Q: What is the target?

A: A bacterial DUF4304 domain-containing protein, possibly just one domain of it.

Q: Here is its sequence: MDKKTVETLFGKALAPRGFKKKGTTWYREAQGLLQVVNLQKSSWGASFYVNLAFVPEGMSVEGMPRPKEYQCPIRIRLTSAYPDKKALIERLLRYEDVEMSDEQRTAGIEGMFHDMVLPFMDRLQTVDDLKRAIEGGTFHNASVILVARKHLGLPPP

And the starting design, an 86-residue minibinder: HRRARRRLLRQQRRLIRVARRALRALGLGAAAAAVEARAGGDIDRLYRGLKRIYLYDPDAESPAAYRFNRAFGLFEQLYMEFEDIR

Folding the sequences together gives this model.
Amino acid sequence: MDKKTVETLFGKALAPRGFKKKGTTWYREAQGLLQVVNLQKSSWGASFYVNLAFVPEGMSVEGMPRPKEYQCPIRIRLTSAYPDKKALIERLLRYEDVEMSDEQRTAGIEGMFHDMVLPFMDRLQTVDDLKRAIEGGTFHNASVILVARKHLGLPPP
Amino acid sequence: HRRARRRLLRQQRRLIRVARRALRALGLGAAAAAVEARAGGDIDRLYRGLKRIYLYDPDAESPAAYRFNRAFGLFEQLYMEFEDIR
Repeated sequence: MDKKTVETLFGKALAPRGFKKKGTTWYREAQGLLQVVNLQKSSWGASFYVNLAFVPEGMSVEGMPRPKEYQCPIRIRLTSAYPDKKALIERLLRYEDVEMSDEQRTAGIEGMFHDMVLPFMDRLQTVDDLKRAIEGGTFHNASVILVARKHLGLPPP
Repeated sequence: HRRARRRLLRQQRRLIRVARRALRALGLGAAAAAVEARAGGDIDRLYRGLKRIYLYDPDAESPAAYRFNRAFGLFEQLYMEFEDIR
């Protein structure tokens, strides 16, 4: 499977759920926050990483409605959000690995969206959802910058 | 084995180069010059130091912060991949 096909599968999964594409990043406005799904190309091989990010209302990045993923104040990699699925996610996203057929990879990526990406984003649609998730440890292996903690009324790390 | 070890060393060197670029973006040239010595060959300590700068920057919208964030974004991507292969 090639790089472009993976990008197309991401668009097919995200567009019906109200995400809009800019480059290899998809954006959806939720209740008081921007949700961000990023497809990151590996610099060492034919693979991708999936990064998820959030921008609470009032925390604009350069006043941009669609900031780059790495500029977002709250960020987590999909494998950090679902550590028990890490091997599966990585195998699916090694898109030139011929031990998995294109049909198996397509179905697996569709399942990754259905079972992991979309449920994760759907559970975090309000600022209160995000605050509770941070308090509950969802982001302990992720990035929540100090300015975001202050904005959410959370103690410093 | 030997091939995997050489790949890890190349990736570690790249991580150090990108870390120096991130520090220079903030005007921290002395810290950038000392990265390899200060890290003591401990890439994890280097990552924790850079991430602390990233997480605690009170002026995240400055031109220097945007340049740092771009370099650190690349560093973090490489670091997480380095974790996967070691």

Where is the site?

A: It spans the target's strand residues N38, Q40, Y49, R75 and R77, helical E69 and Y70, and loops around W44, E62 and S143. All structures and outcomes here are computed, not measured, with each effect resting on a structure predictor's score for the interface.

Q: Each round alters the baseline, the best binder so far. What does M80R do in helix 4?

A: The modelled interface deteriorates. Methionine rests against target R77, whereas the variant cannot be placed confidently. Repulsion between the arginines may contribute.

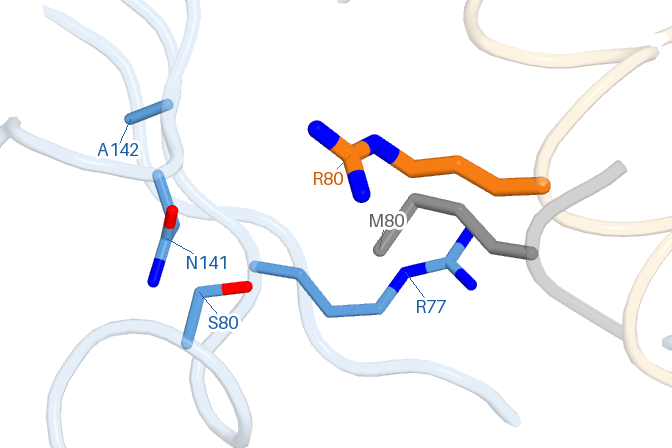
M80R near target R77, S80, N141 and A142, with the old side chain gray, the new one orange and target residues blue. Throughout, dashed lines are the polar contacts of just the one model drawn; a bond that most other predictions lack is treated as absent in the text.

Q: And Q77R, in the same helix?

A: It scores above the baseline and takes its place. Glutamine only lies against target Q40. Arginine keeps that contact, hydrogen-bonds to N38, meets Y70 and forms a salt bridge with E69, so its reach and charge appear to suit this patch. Binder Y54 also gains a hydrogen bond to target R75.

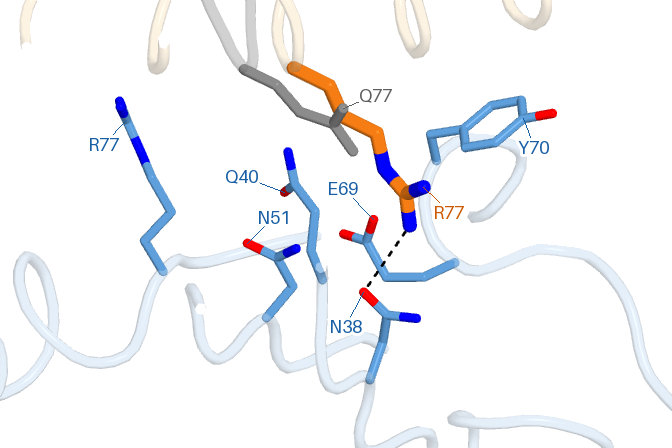
Q77R among target N38, Q40, E69 and Y70.

Q: What about Y56S in helix 3?

A: That is inferior by the score. The tyrosine sits against target P157, while serine merely grazes L146. Aromatic rings pair well with proline, and serine is probably too small to substitute.

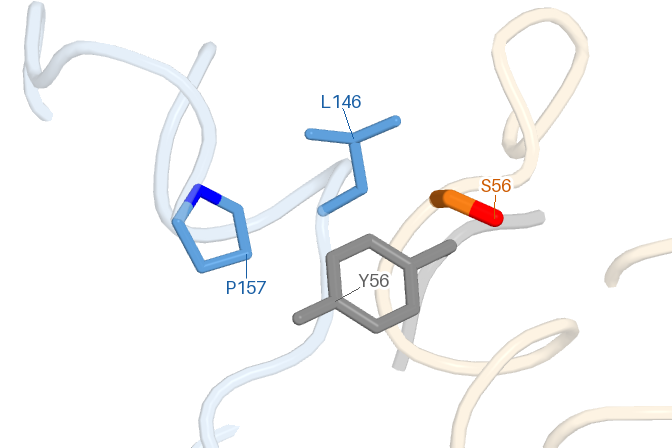
Y56S with target L146 and P157.

Q: Suppose L55Y, A60P, F72Y and M80E come together?

A: The interface deteriorates sharply, and no reliable arrangement emerges. In the baseline, binder L55 makes a backbone hydrogen bond with target L146, loop residue A60 contacts V147, and M80 contacts R77. Binder F72 has no lasting contact. No single replacement can be blamed.

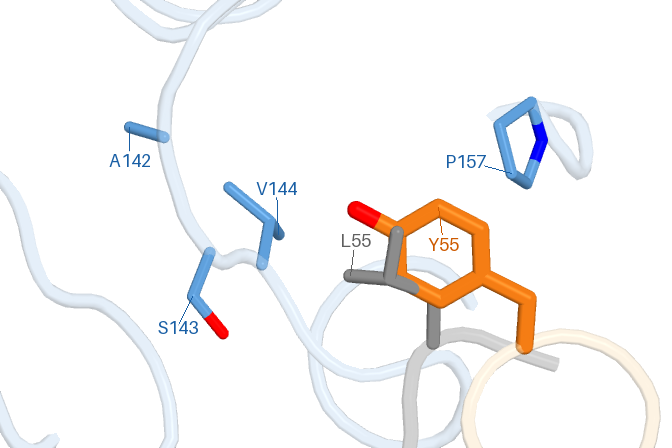
L55Y near target A142, S143, V144 and P157.

Q: How about R10K, N69S, M80I and E81R?

A: They score far below the baseline, leaving the placement uncertain. Binder R10 had leaned on target W44, N69 had brushed Y70 and I145, and M80 had covered R77. Binder E81 had hydrogen-bonded to target S43 while nestling against W44 and Y49. Reversing its charge is one suspect among several.

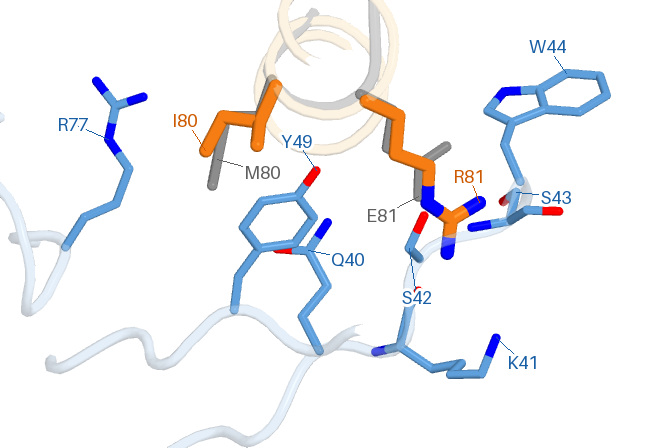
E81R and M80I, overlaid on the earlier design's pose, near target S43, W44, Y49 and R77.

Q: What does E81V do alone?

A: It is far inferior, with no dependable pose. Glutamate in helix 4 can accept hydrogen bonds from both the backbone and side chain of target S43. Valine cannot, which plausibly removes an anchor.

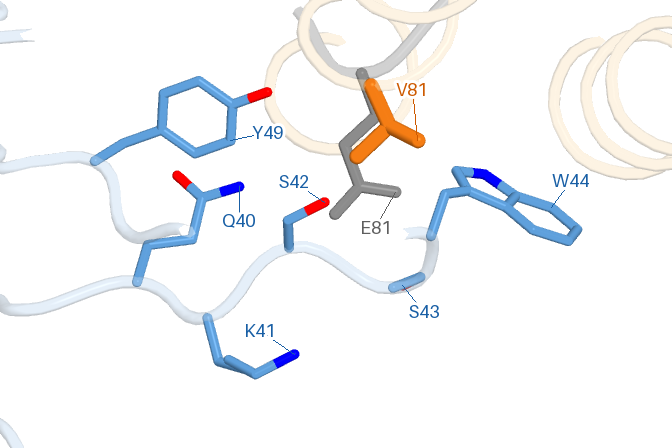
E81V, overlaid on the earlier design's pose, beside target S42, S43, W44 and Y49.

Q: And R14Y, Y47Q, D57I and E81T as a group?

A: The score falls below the baseline's, and the pose is again uncertain. Binder R14 and E81 both had hydrogen bonds to target S43, D57 skimmed L146, and Y47 made no consistent contact. Threonine may be too short to replace glutamate, but its effect is not isolated.

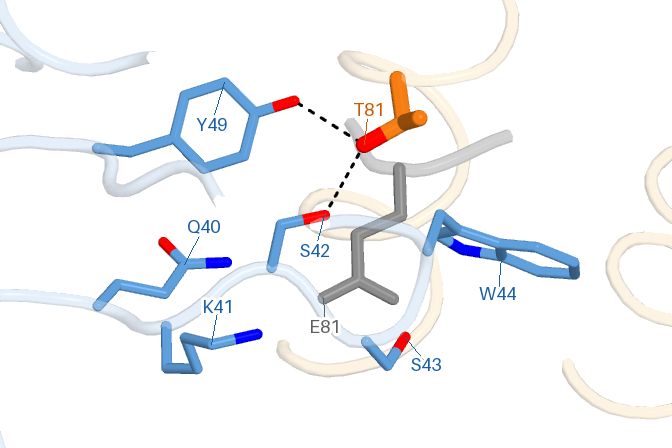
E81T beside target S42, S43, W44 and Y49.

Q: What happens with D57L, in the loop after helix 3?

A: The modelled interface improves, making this the baseline. Aspartate only brushes target L146, and leucine brushes both L146 and V147. A nonpolar side chain may suit these greasy neighbours, though such faint contacts explain little.

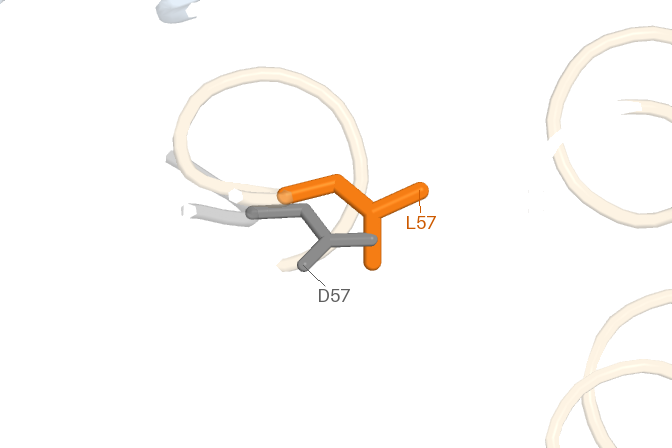
D57L, with no target residue close enough to draw.

Q: How does M80R fare on this baseline?

A: It is inferior by the score. Arginine lies against target R77 as methionine did, but brings like charges together. Binder Y54 gains contact with target S143, while E81 loses its packing against S42 and S43 and its hydrogen bond to W44. Either the repulsion or those losses could matter.

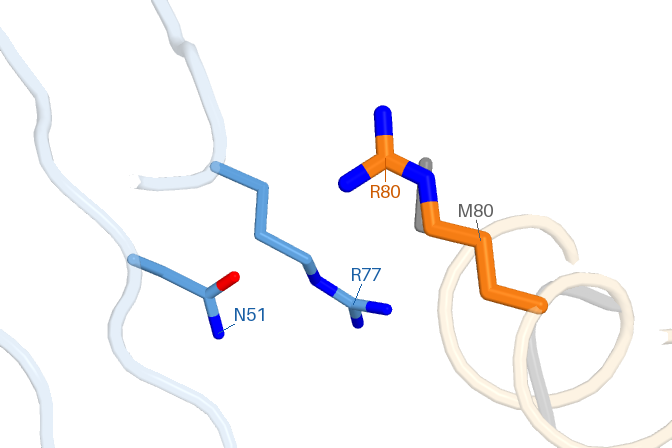
M80R with target N51 and R77.

Q: What of R77N on the binder?

A: The interface deteriorates. Asparagine hydrogen-bonds to target Q40 and R77, but gives up arginine's links to N38, Y70 and E69. Elsewhere, contacts appear with target Q71, Y70 and S42, and some with W44 and V147 vanish. The new bonds apparently cannot compensate for a long, charged side chain.

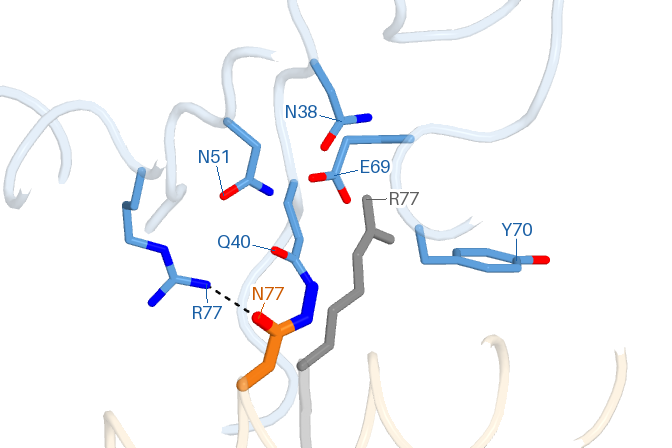
Binder R77N among target N38, Q40, E69, Y70 and R77.

Q: And E81K?

A: It scores far below the baseline and has no trustworthy placement. Glutamate hydrogen-bonds to target S43 and W44 while fitting against S42 and Y49. Lysine has length but cannot accept hydrogen bonds, suggesting that reach alone is insufficient.

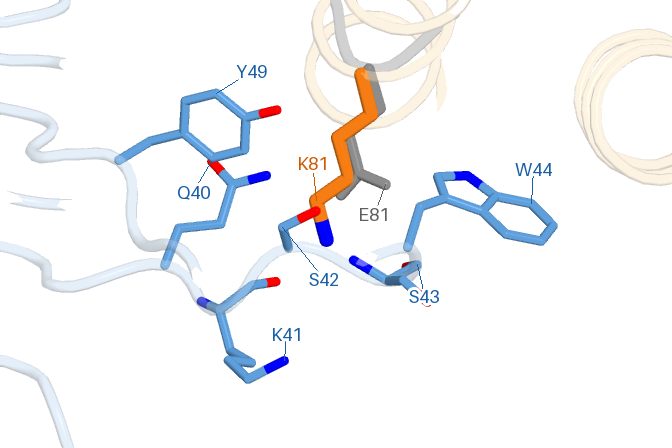
E81K, overlaid on the earlier design's pose, beside target S42, S43, W44 and Y49.

Q: What does the loop replacement E61N do?

A: It comes out inferior. Both side chains only skim target S60, so the contacts leave this unexplained.

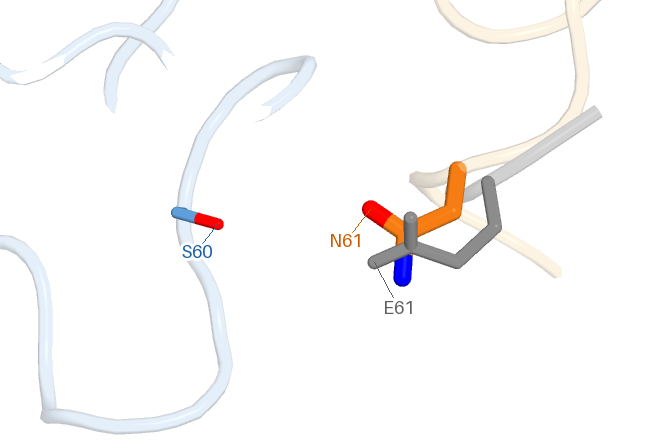
E61N near target S60.

Q: And A32M, in helix 2?

A: The modelled interface improves greatly, and this becomes the baseline. Neither residue has steady contact with the target. Binder E81 gains a hydrogen bond to target S42, but binder K51 approaches the similarly charged R75, and binder R7, R10 and Q11 lose contact with W44. That hardly explains the gain; methionine may act indirectly, through the binder's own packing.

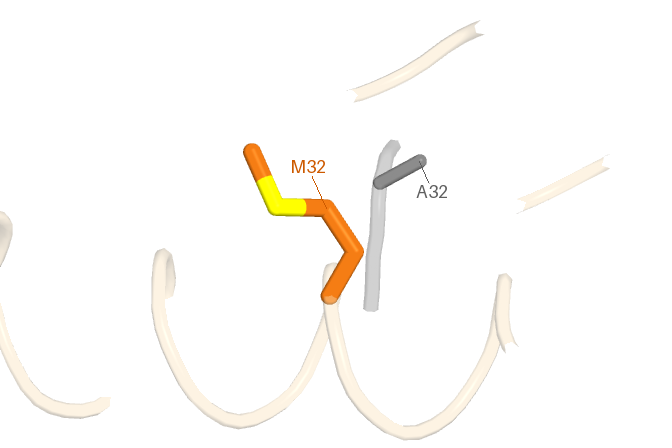
A32M, with the old binder overlaid on the new pose and no target residue close enough to draw.

Q: With M32 in place, what does M80R do?

A: It is far inferior by the score. Arginine keeps methionine's contact with target R77 and again adds a like charge. Binder R7 and Q11 regain contact with target W44, and binder K51 leaves R75, yet these shifts evidently do not compensate.

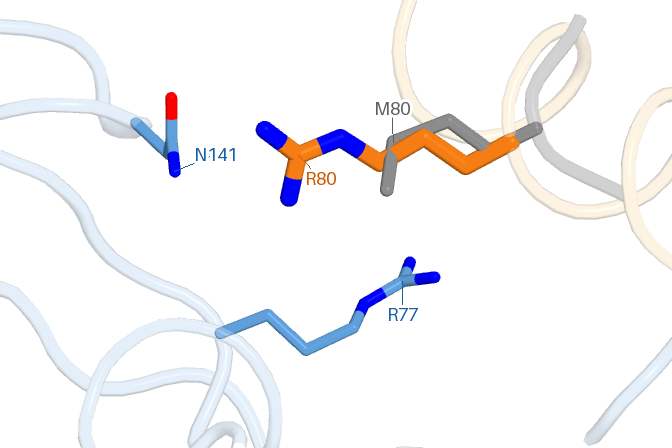
M80R with target R77 and N141.

Q: What about R77K on the binder?

A: The interface deteriorates severely, and the model cannot settle on a pose. Lysine retains the charge but lacks arginine's broad, flat tip, which may be what engages target N38, Q40, E69 and Y70 together.

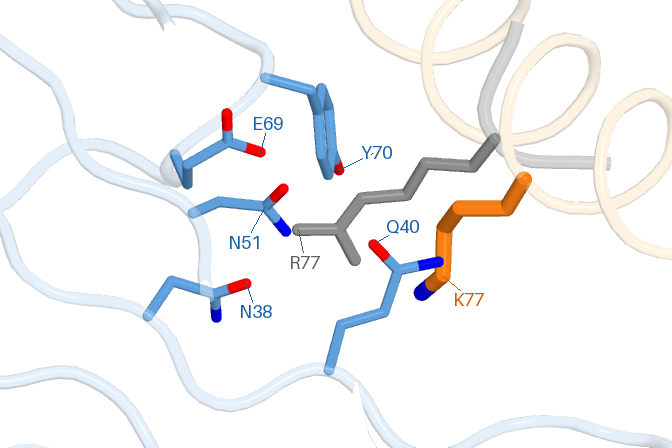
R77K among target N38, Q40, E69 and Y70.

Q: And A19M, R24E, Y66Q and M80R together?

A: The combination scores above the baseline and is carried forward. Positions 19 and 24, in helix 1, have no stable target contact before or after. Glutamine at 66 lies against target E62, as tyrosine did. Binder R70 gains a salt bridge with E62 and contact with Q71, while binder K51 moves away from target R75. Binder R80 still sits near the like charge of target R77, so the other replacements may offset it, but none can be credited alone.

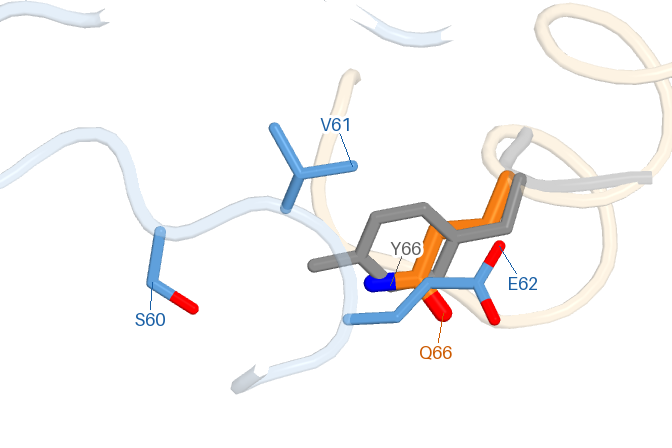
Y66Q beside target S60, V61 and E62.

Q: Which design is best overall?

A: That one, carrying A19M, R24E, A32M, D57L, Y66Q, Q77R and M80R. It scores far above the start, and its predicted interface is confident.

Its sequence is: HRRARRRLLRQQRRLIRVMRRALEALGLGAAMAAVEARAGGDIDRLYRGLKRIYLYLPDAESPAAQRFNRAFGLFERLYREFEDIR

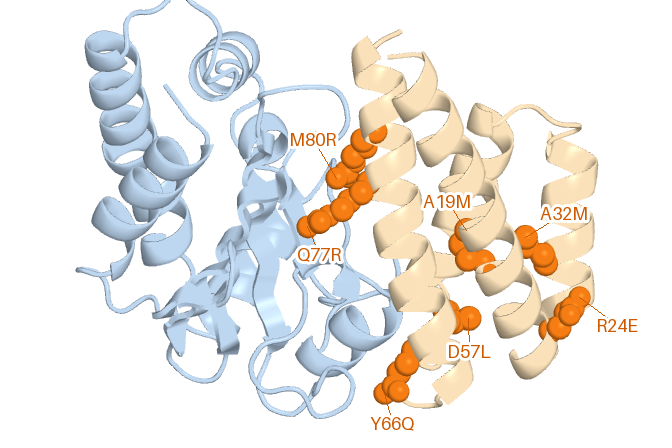
The final complex, with the target pale blue, the binder pale orange and side chains that differ from the start as orange spheres.

Q: What does this target want from a binder?

A: The predictions favor two anchors on helix 4: arginine at 77, reaching target N38, Q40, E69 and Y70, and glutamate at 81, hydrogen-bonding to the loop at target S43. They also favor tyrosine over serine at 56, against target P157, leucine over aspartate at 57, glutamate over asparagine at 61, and methionine over alanine at 32, away from the interface.

In the final model, binder E76 and R70 form salt bridges with target R75 and E62, and binder L55 pairs its backbone with target L146. Binder L8, F82 and I85 give target W44 nonpolar neighbours. None of these is tested individually.

The predictions argue against shortening binder R77 or swapping it for lysine, and against valine or a positive charge at 81. Arginine at 80, facing target R77, calls for caution: it scores below methionine whenever introduced alone, and survives only within a combination.